# Minibinder variants against a bacterial PIN domain-containing protein

The target is a bacterial PIN domain-containing protein.

Target sequence: MDIVSDASAFLAVALNEADREWVIEKTSGCGIISPEVLPYEIGNALIAVKRKGRLTDREVLWAFDVAQSIAVRLVSVKIHDALRIATRFNIYAYDAYYVECCLENRLPLMSLDERMCEVARKLGIKVVG

Starting binder: RQMSFREVAERQELVSRLARAHRGLDEEVREARFERDNRRLLEEYGIPDSVAEFFFYRALRRR

The predicted pose of the binder on its target:
Amino acid sequence: MDIVSDASAFLAVALNEADREWVIEKTSGCGIISPEVLPYEIGNALIAVKRKGRLTDREVLWAFDVAQSIAVRLVSVKIHDALRIATRFNIYAYDAYYVECCLENRLPLMSLDERMCEVARKLGIKVVG
Amino acid sequence: RQMSFREVAERQELVSRLARAHRGLDEEVREARFERDNRRLLEEYGIPDSVAEFFFYRALRRR
Repeated sequence: MDIVSDASAFLAVALNEADREWVIEKTSGCGIISPEVLPYEIGNALIAVKRKGRLTDREVLWAFDVAQSIAVRLVSVKIHDALRIATRFNIYAYDAYYVECCLENRLPLMSLDERMCEVARKLGIKVVG
Repeated sequence: RQMSFREVAERQELVSRLARAHRGLDEEVREARFERDNRRLLEEYGIPDSVAEFFFYRALRRR
């Protein structure tokens, strides 16, 4: 079974966050699919973590390498369709790309971002968990 | 080779155990042992250097 996952799940595992075990349990045996923006979202999030003083400069680069070592299939999404979701639900485009990815591939969503999950549920997407 | 979410966590735990074994050592001894152990990690478990370095240093910092 395949599942769409966003940067939050990758970061939980790569940084050994409290939710890591939940992510591992719920994705066990699943193939992971994500929109092509995933690596850029991870990079952006790592810089945010560093700015809060929770990672050093060197650790940002190492953490990105950890995230890049995780098996994922990157796919394109229809950007106009994603932007229609973003405007309809007033969410960031980056969140909408994952929701659109679920719709186009008819796959469930794995995310620790509650707002993304709420939008997905409103669109009839199964949210893991 | 790419890893699953579970495999990353397993590798992190392995490296954390090695890091705990290095606590209290002189910096030079710790670096020499890490280099030896990192080579073993790569050869036996397929853990890339940057992944091993990240988990090792975080384990030493977190106490």

All structures and binding outcomes here are computer predictions, not measurements.

## Trial 1: F5->H

With F5->H in binder helix 1, the modelled interaction gets weaker than in the starting design, the first baseline. The phenylalanine sits in a largely hydrophobic pocket of target A9, F10, V13, V23, T27, I32 and I70. Histidine is probably too polar for it, although the variant cannot be placed reliably.

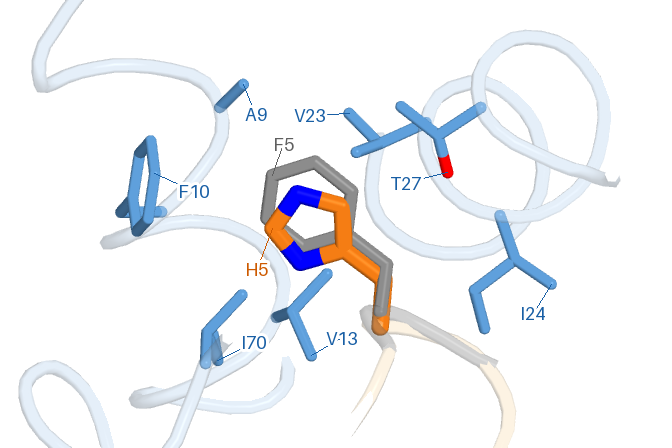
F5->H near target F10, V13 and I70, with the old side chain gray, the new one orange and target residues blue. Here and below, any dashes link polar atoms that lie close in one sampled model; some don't hold up in repeat predictions, and the text doesn't count them.

## Trial 2: F5->L, F54->V, F55->Y

Combining F5->L with F54->V and F55->Y in binder helix 3 is predicted to be severely damaging. In the baseline, F54 lies among target L15, E59, W62, A63 and V66, while F55 touches V66. Shrinking two aromatic anchors plausibly leaves gaps, but the new pose is uncertain and no single change can be blamed.

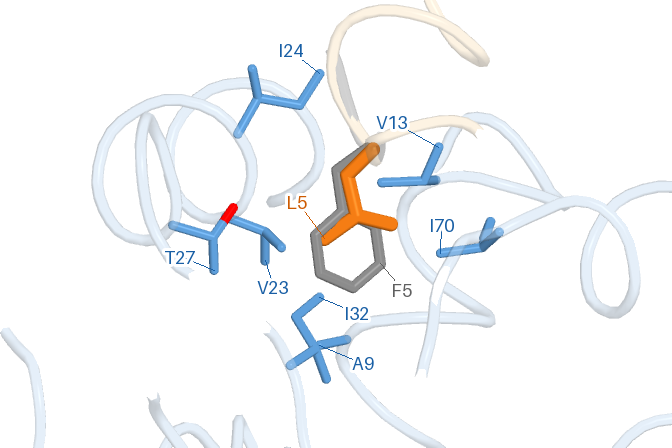
F5->L beside target V13, V23 and I32.

## Trial 3: F5->Q

Under F5->Q alone, the modelled interface deteriorates sharply. No dependable binding geometry emerges. Glutamine offers a flexible amide where a ring fills the target's pocket, and burying an amide without hydrogen-bond partners is generally costly.

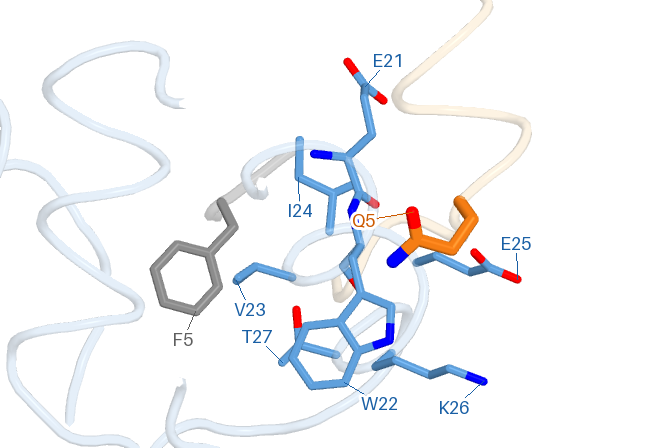
F5->Q overlaid on the baseline pose, near target V23, I24 and T27.

## Trial 4: Q2->L, F5->Q, S50->N

Together, Q2->L, F5->Q and S50->N make the modelled interaction much weaker. The baseline's loop residue Q2 rests on target A71, and its helix 3 residue S50 hydrogen-bonds to target D65. The new contacts are unresolved. F5->Q could account for the loss by itself, so little is learned about its companions.

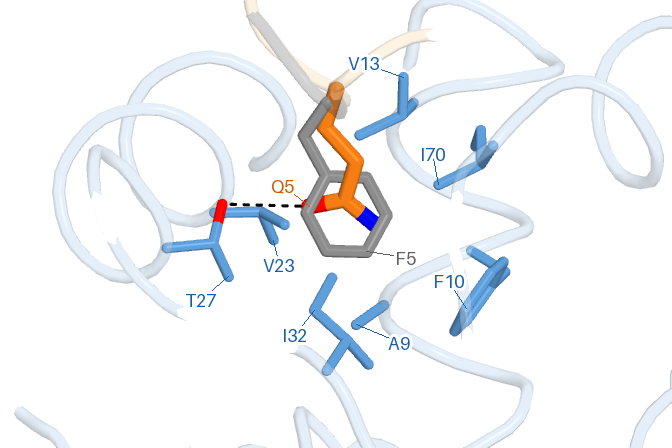
F5->Q among target F10, V13, I32 and I70.

## Trial 5: R6->K, F54->N, Y57->R

The combination of R6->K, F54->N and Y57->R is predicted to be damaging. Originally, binder R6 in helix 1 meets target I24, and binder Y57 in helix 3 meets target W62. Putting polar asparagine in the F54 site is a likely cause, but it is not isolated and the variant's placement is unclear.

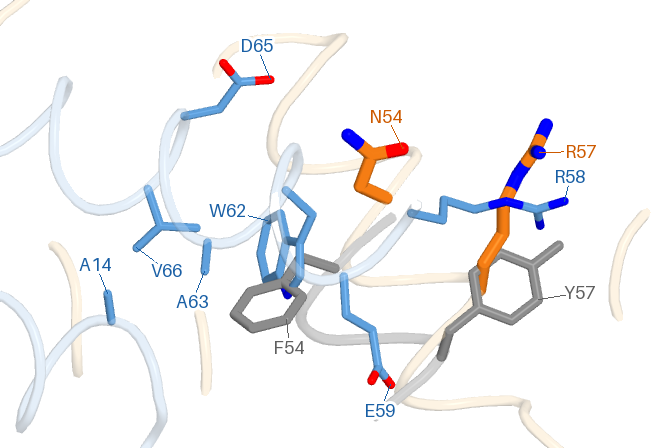
F54->N and Y57->R facing target E59, W62 and V66.

## Trial 6: V51->K

After V51->K in binder helix 3, the modelled interface deteriorates. Valine makes a compact nonpolar contact with target V66. A long, charged lysine presumably fits poorly there, though there is no trustworthy pose to confirm this.

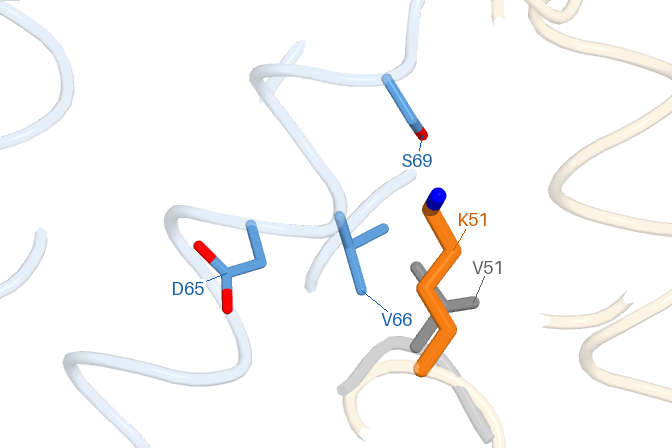
V51->K beside target D65, V66 and S69.

## Trial 7: R6->Y, A9->D, F54->I

With R6->Y, A9->D and F54->I, the modelled interaction gets weaker. Binder A9 in helix 1 lies against target R20, so aspartate might form a charge pair, but the new arrangement is too uncertain to tell. Losing the binder's F54 ring may matter, though the three effects cannot be separated.

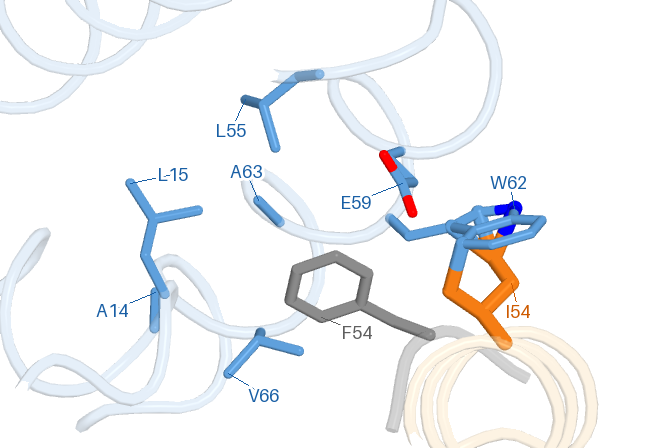
F54->I among target L15, W62, A63 and V66.

## Trial 8: R61->K

R61->K, near the end of binder helix 3, is predicted to be tolerated, without a gain. Both side chains form a salt bridge with target E59, suggesting that either positive group serves. The starting design remains the baseline.

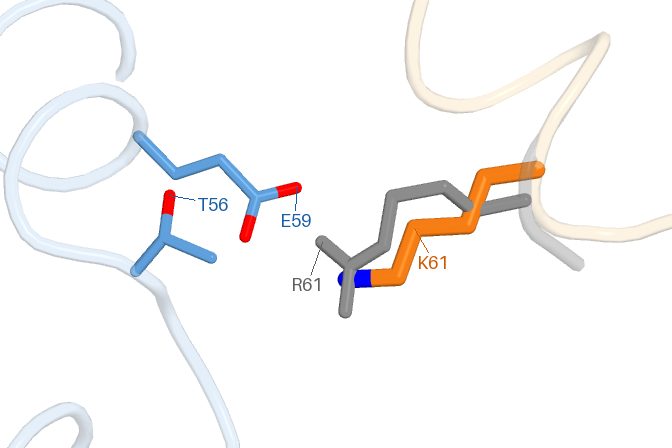
R61->K near target T56 and E59.

## Trial 9: Q12->E

Q12->E in binder helix 1 makes the modelled interaction much stronger. A hydrogen bond to target R20 becomes a salt bridge, and adding complementary charge with almost the same shape probably drives the gain. Elsewhere, binder Y57 reaches target E59, while binder R58 touches target L15 and hydrogen-bonds to the backbone of target A14. E12 joins the baseline.

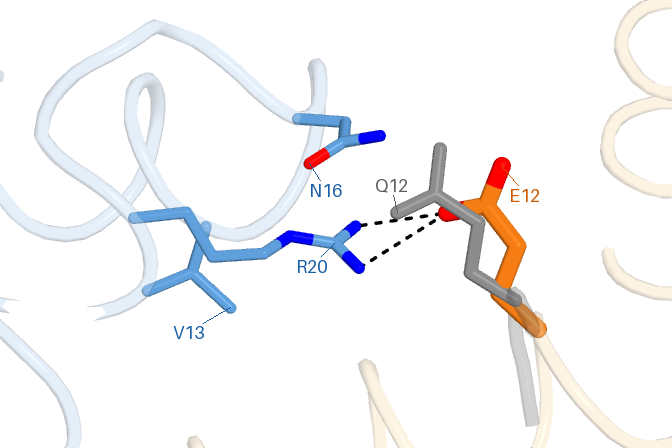
Q12->E with target V13, N16 and R20.

## Trial 10: Y57->P

With Y57->P, the modelled interface deteriorates badly. Tyrosine leans on target E59 and W62, whereas the proline variant has no well-defined placement. Proline lacks the backbone NH needed for helical hydrogen bonding, so it may distort binder helix 3.

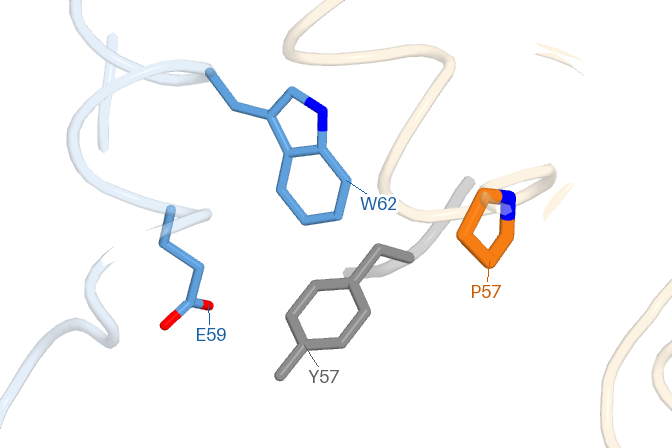
Y57->P overlaid on the baseline pose, beside target E59 and W62.

## Trial 11: R58->T

In binder helix 3, R58->T is predicted to be damaging. Threonine gives up the contacts with target A14 and L15 and only grazes E59. Binder F54 gains target L55, but binder E53 loses its hydrogen bond to target W62, and binder Y57 leaves E59. Arginine's reach apparently outweighs any repulsion from nearby target R20.

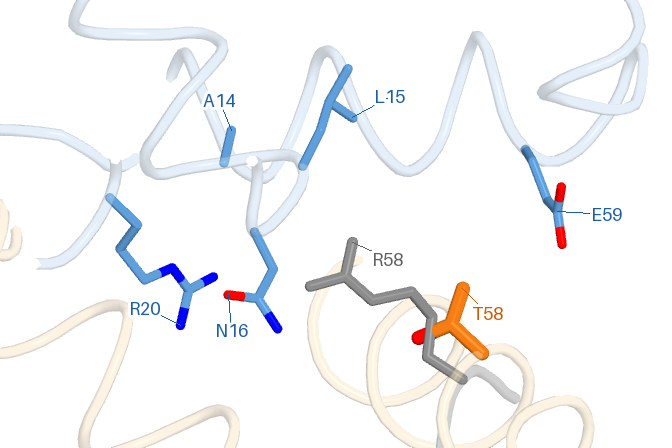
Binder R58->T near target A14, L15, R20 and E59.

## Trial 12: E53->L

With E53->L in binder helix 3, the modelled interface improves. Leucine forfeits the hydrogen bond to target W62 but stays against its ring, which probably prefers a nonpolar neighbor. Binder S50 and F54 gain contacts with target W62 and L55, respectively. The gain comes despite binder Y57 parting from target E59 and binder R58 losing its A14 bond and L15 packing. L53 is carried forward with E12.

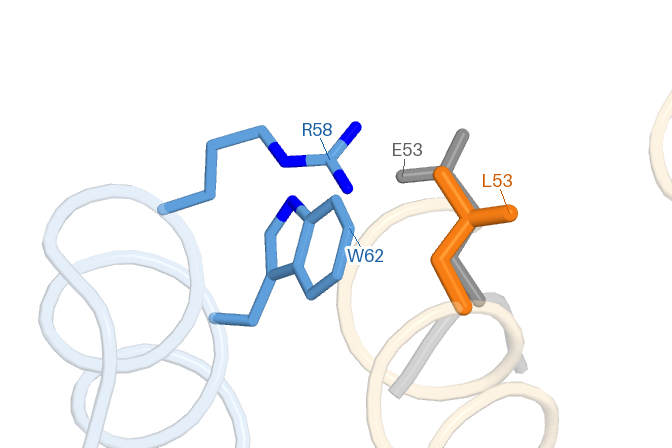
E53->L beside target R58 and W62.

## Trial 13: Y57->R

Y57->R alone leaves the modelled interaction about as strong as before. Arginine keeps the contact with target W62 and adds a salt bridge to target E59. An extra charge pair need not help, perhaps because water competes for both partners. The baseline keeps tyrosine.

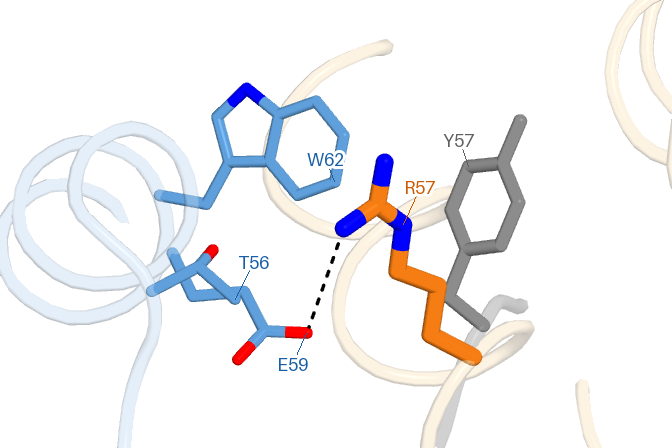
Y57->R with target T56, E59 and W62.

## Trial 14: F5->I

F5->I makes the modelled interaction weaker. Isoleucine stays in the pocket and picks up target I24, but no longer reaches target F10 or I70. Hydrophobicity alone seems insufficient without the ring's size and shape.

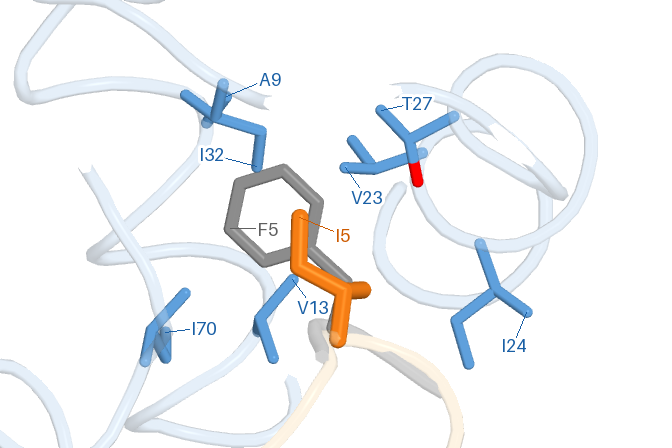
F5->I among target V13, I24, I32 and I70.

## Trial 15: Q2->V

In the binder's N-terminal loop, Q2->V is predicted to be tolerated, with no advantage. Either residue rests on target A71, so this contact does not appear to need the amide. Q2 stays.

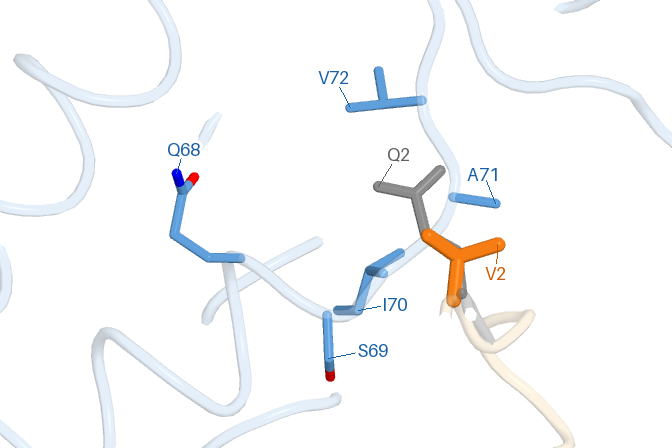
Q2->V near target S69, I70 and A71.

## Trial 16: F54->Q

After F54->Q, the modelled interface deteriorates greatly. Glutamine retains target W62, A63 and V66 but loses L15, L55 and E59. New contacts from binder R58 to target A14, L15 and N16 do not compensate. This isolated change suggests that the site needs a large nonpolar ring to span it.

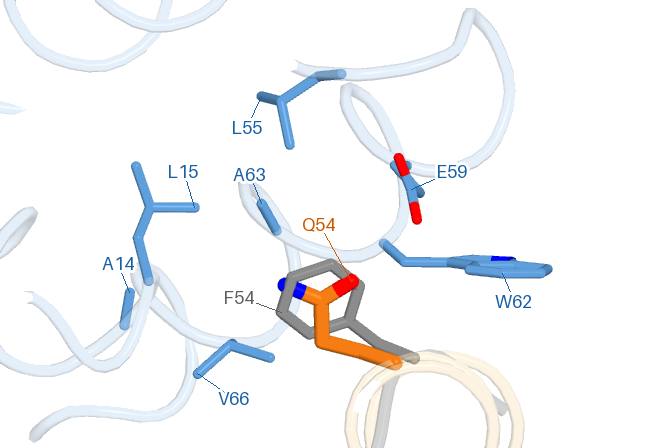
F54->Q among target L15, L55, W62 and V66.

## Trial 17: R62->Q

With R62->Q at the end of binder helix 3, the modelled interface is essentially unchanged. Arginine only brushes target N16 and glutamine makes no lasting contact, as befits a peripheral position. The change is not kept.

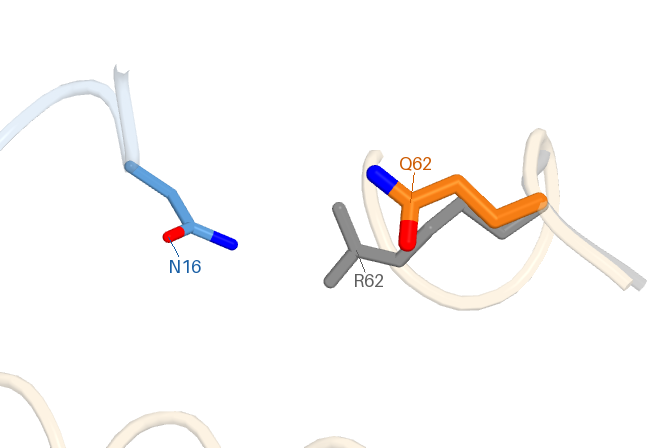
R62->Q near target N16.

## Trial 18: L53->K, Y57->T, R58->P

Making L53->K, Y57->T and R58->P together is predicted to be highly damaging. In the baseline, L53 and Y57 lie against target W62, and binder R58 hydrogen-bonds to the backbone of target L15. The variant's contacts cannot be assigned. Poorer packing around W62 and a proline in the helix could both contribute.

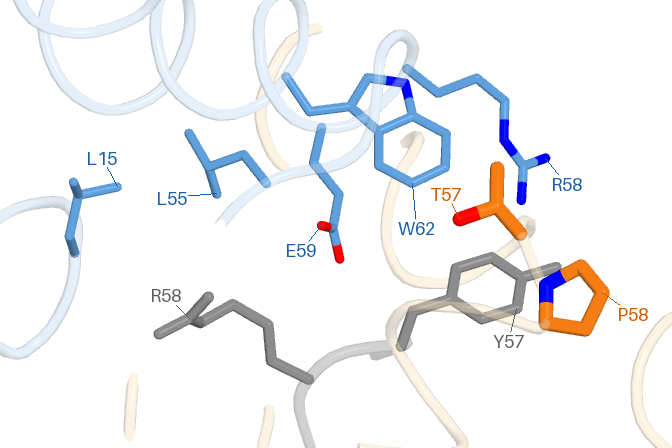
Binder R58->P and Y57->T overlaid on the baseline pose, near target L15, E59 and W62.

## Trial 19: D26->P, R30->V, Y57->R

With D26->P in a binder loop, R30->V in helix 2 and Y57->R in helix 3, the modelled interaction gets stronger. Positions 26 and 30 have no persistent target contact before or after. Binder R57 leaves target W62 and sits near the like-charged target R58, which gains a salt bridge with binder E31.

The contacts do not fully explain the gain. Since Y57->R alone is neutral, the other changes may help by repositioning helix 2, but neither is tested separately. All three are kept.

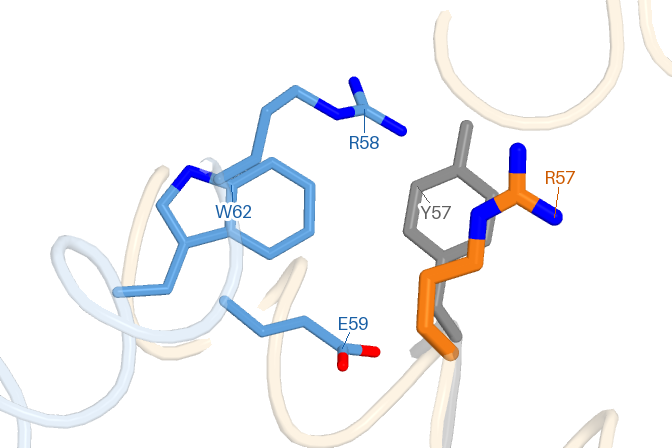
Y57->R beside target R58, E59 and W62.

## Final design

The best design carries Q12->E, D26->P, R30->V, E53->L and Y57->R. Its modelled interaction is much stronger than the starting binder's, and its interface is predicted with confidence.

Final binder: RQMSFREVAEREELVSRLARAHRGLPEEVVEARFERDNRRLLEEYGIPDSVALFFFRRALRRR

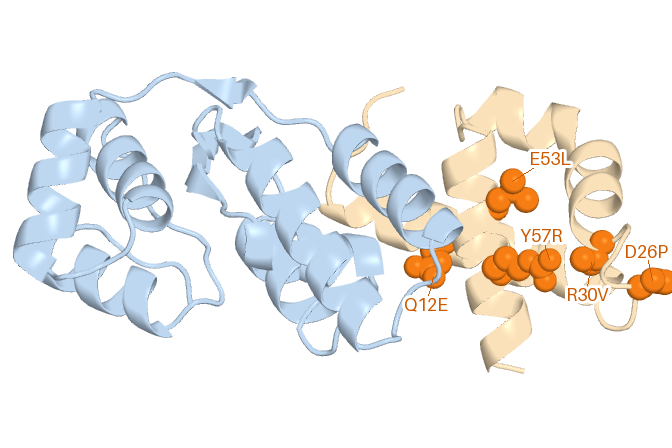
The final complex, with the target pale blue, the binder pale orange and side chains that differ from the start as orange spheres.

## What this target wants from a binder

The predictions favor two phenylalanine anchors: binder F5 in the pocket around target F10, V13 and I70, and binder F54 between target L15, W62 and V66. Around them, they favor an acidic residue at binder position 12 facing target R20, leucine at 53 against target W62, compact nonpolar valine at 51 against target V66, and arginine at 58 reaching the target backbone near L15.

The best model also pairs binder E31 with target R58 and retains backbone hydrogen bonds from binder M3 to target S69 and A71, though neither position is varied. Binder position 61 accepts arginine or lysine opposite target E59, and positions 2, 57 and 62 allow some variation. The predictions argue against smaller or polar anchors, lysine at 51 and proline within helix 3.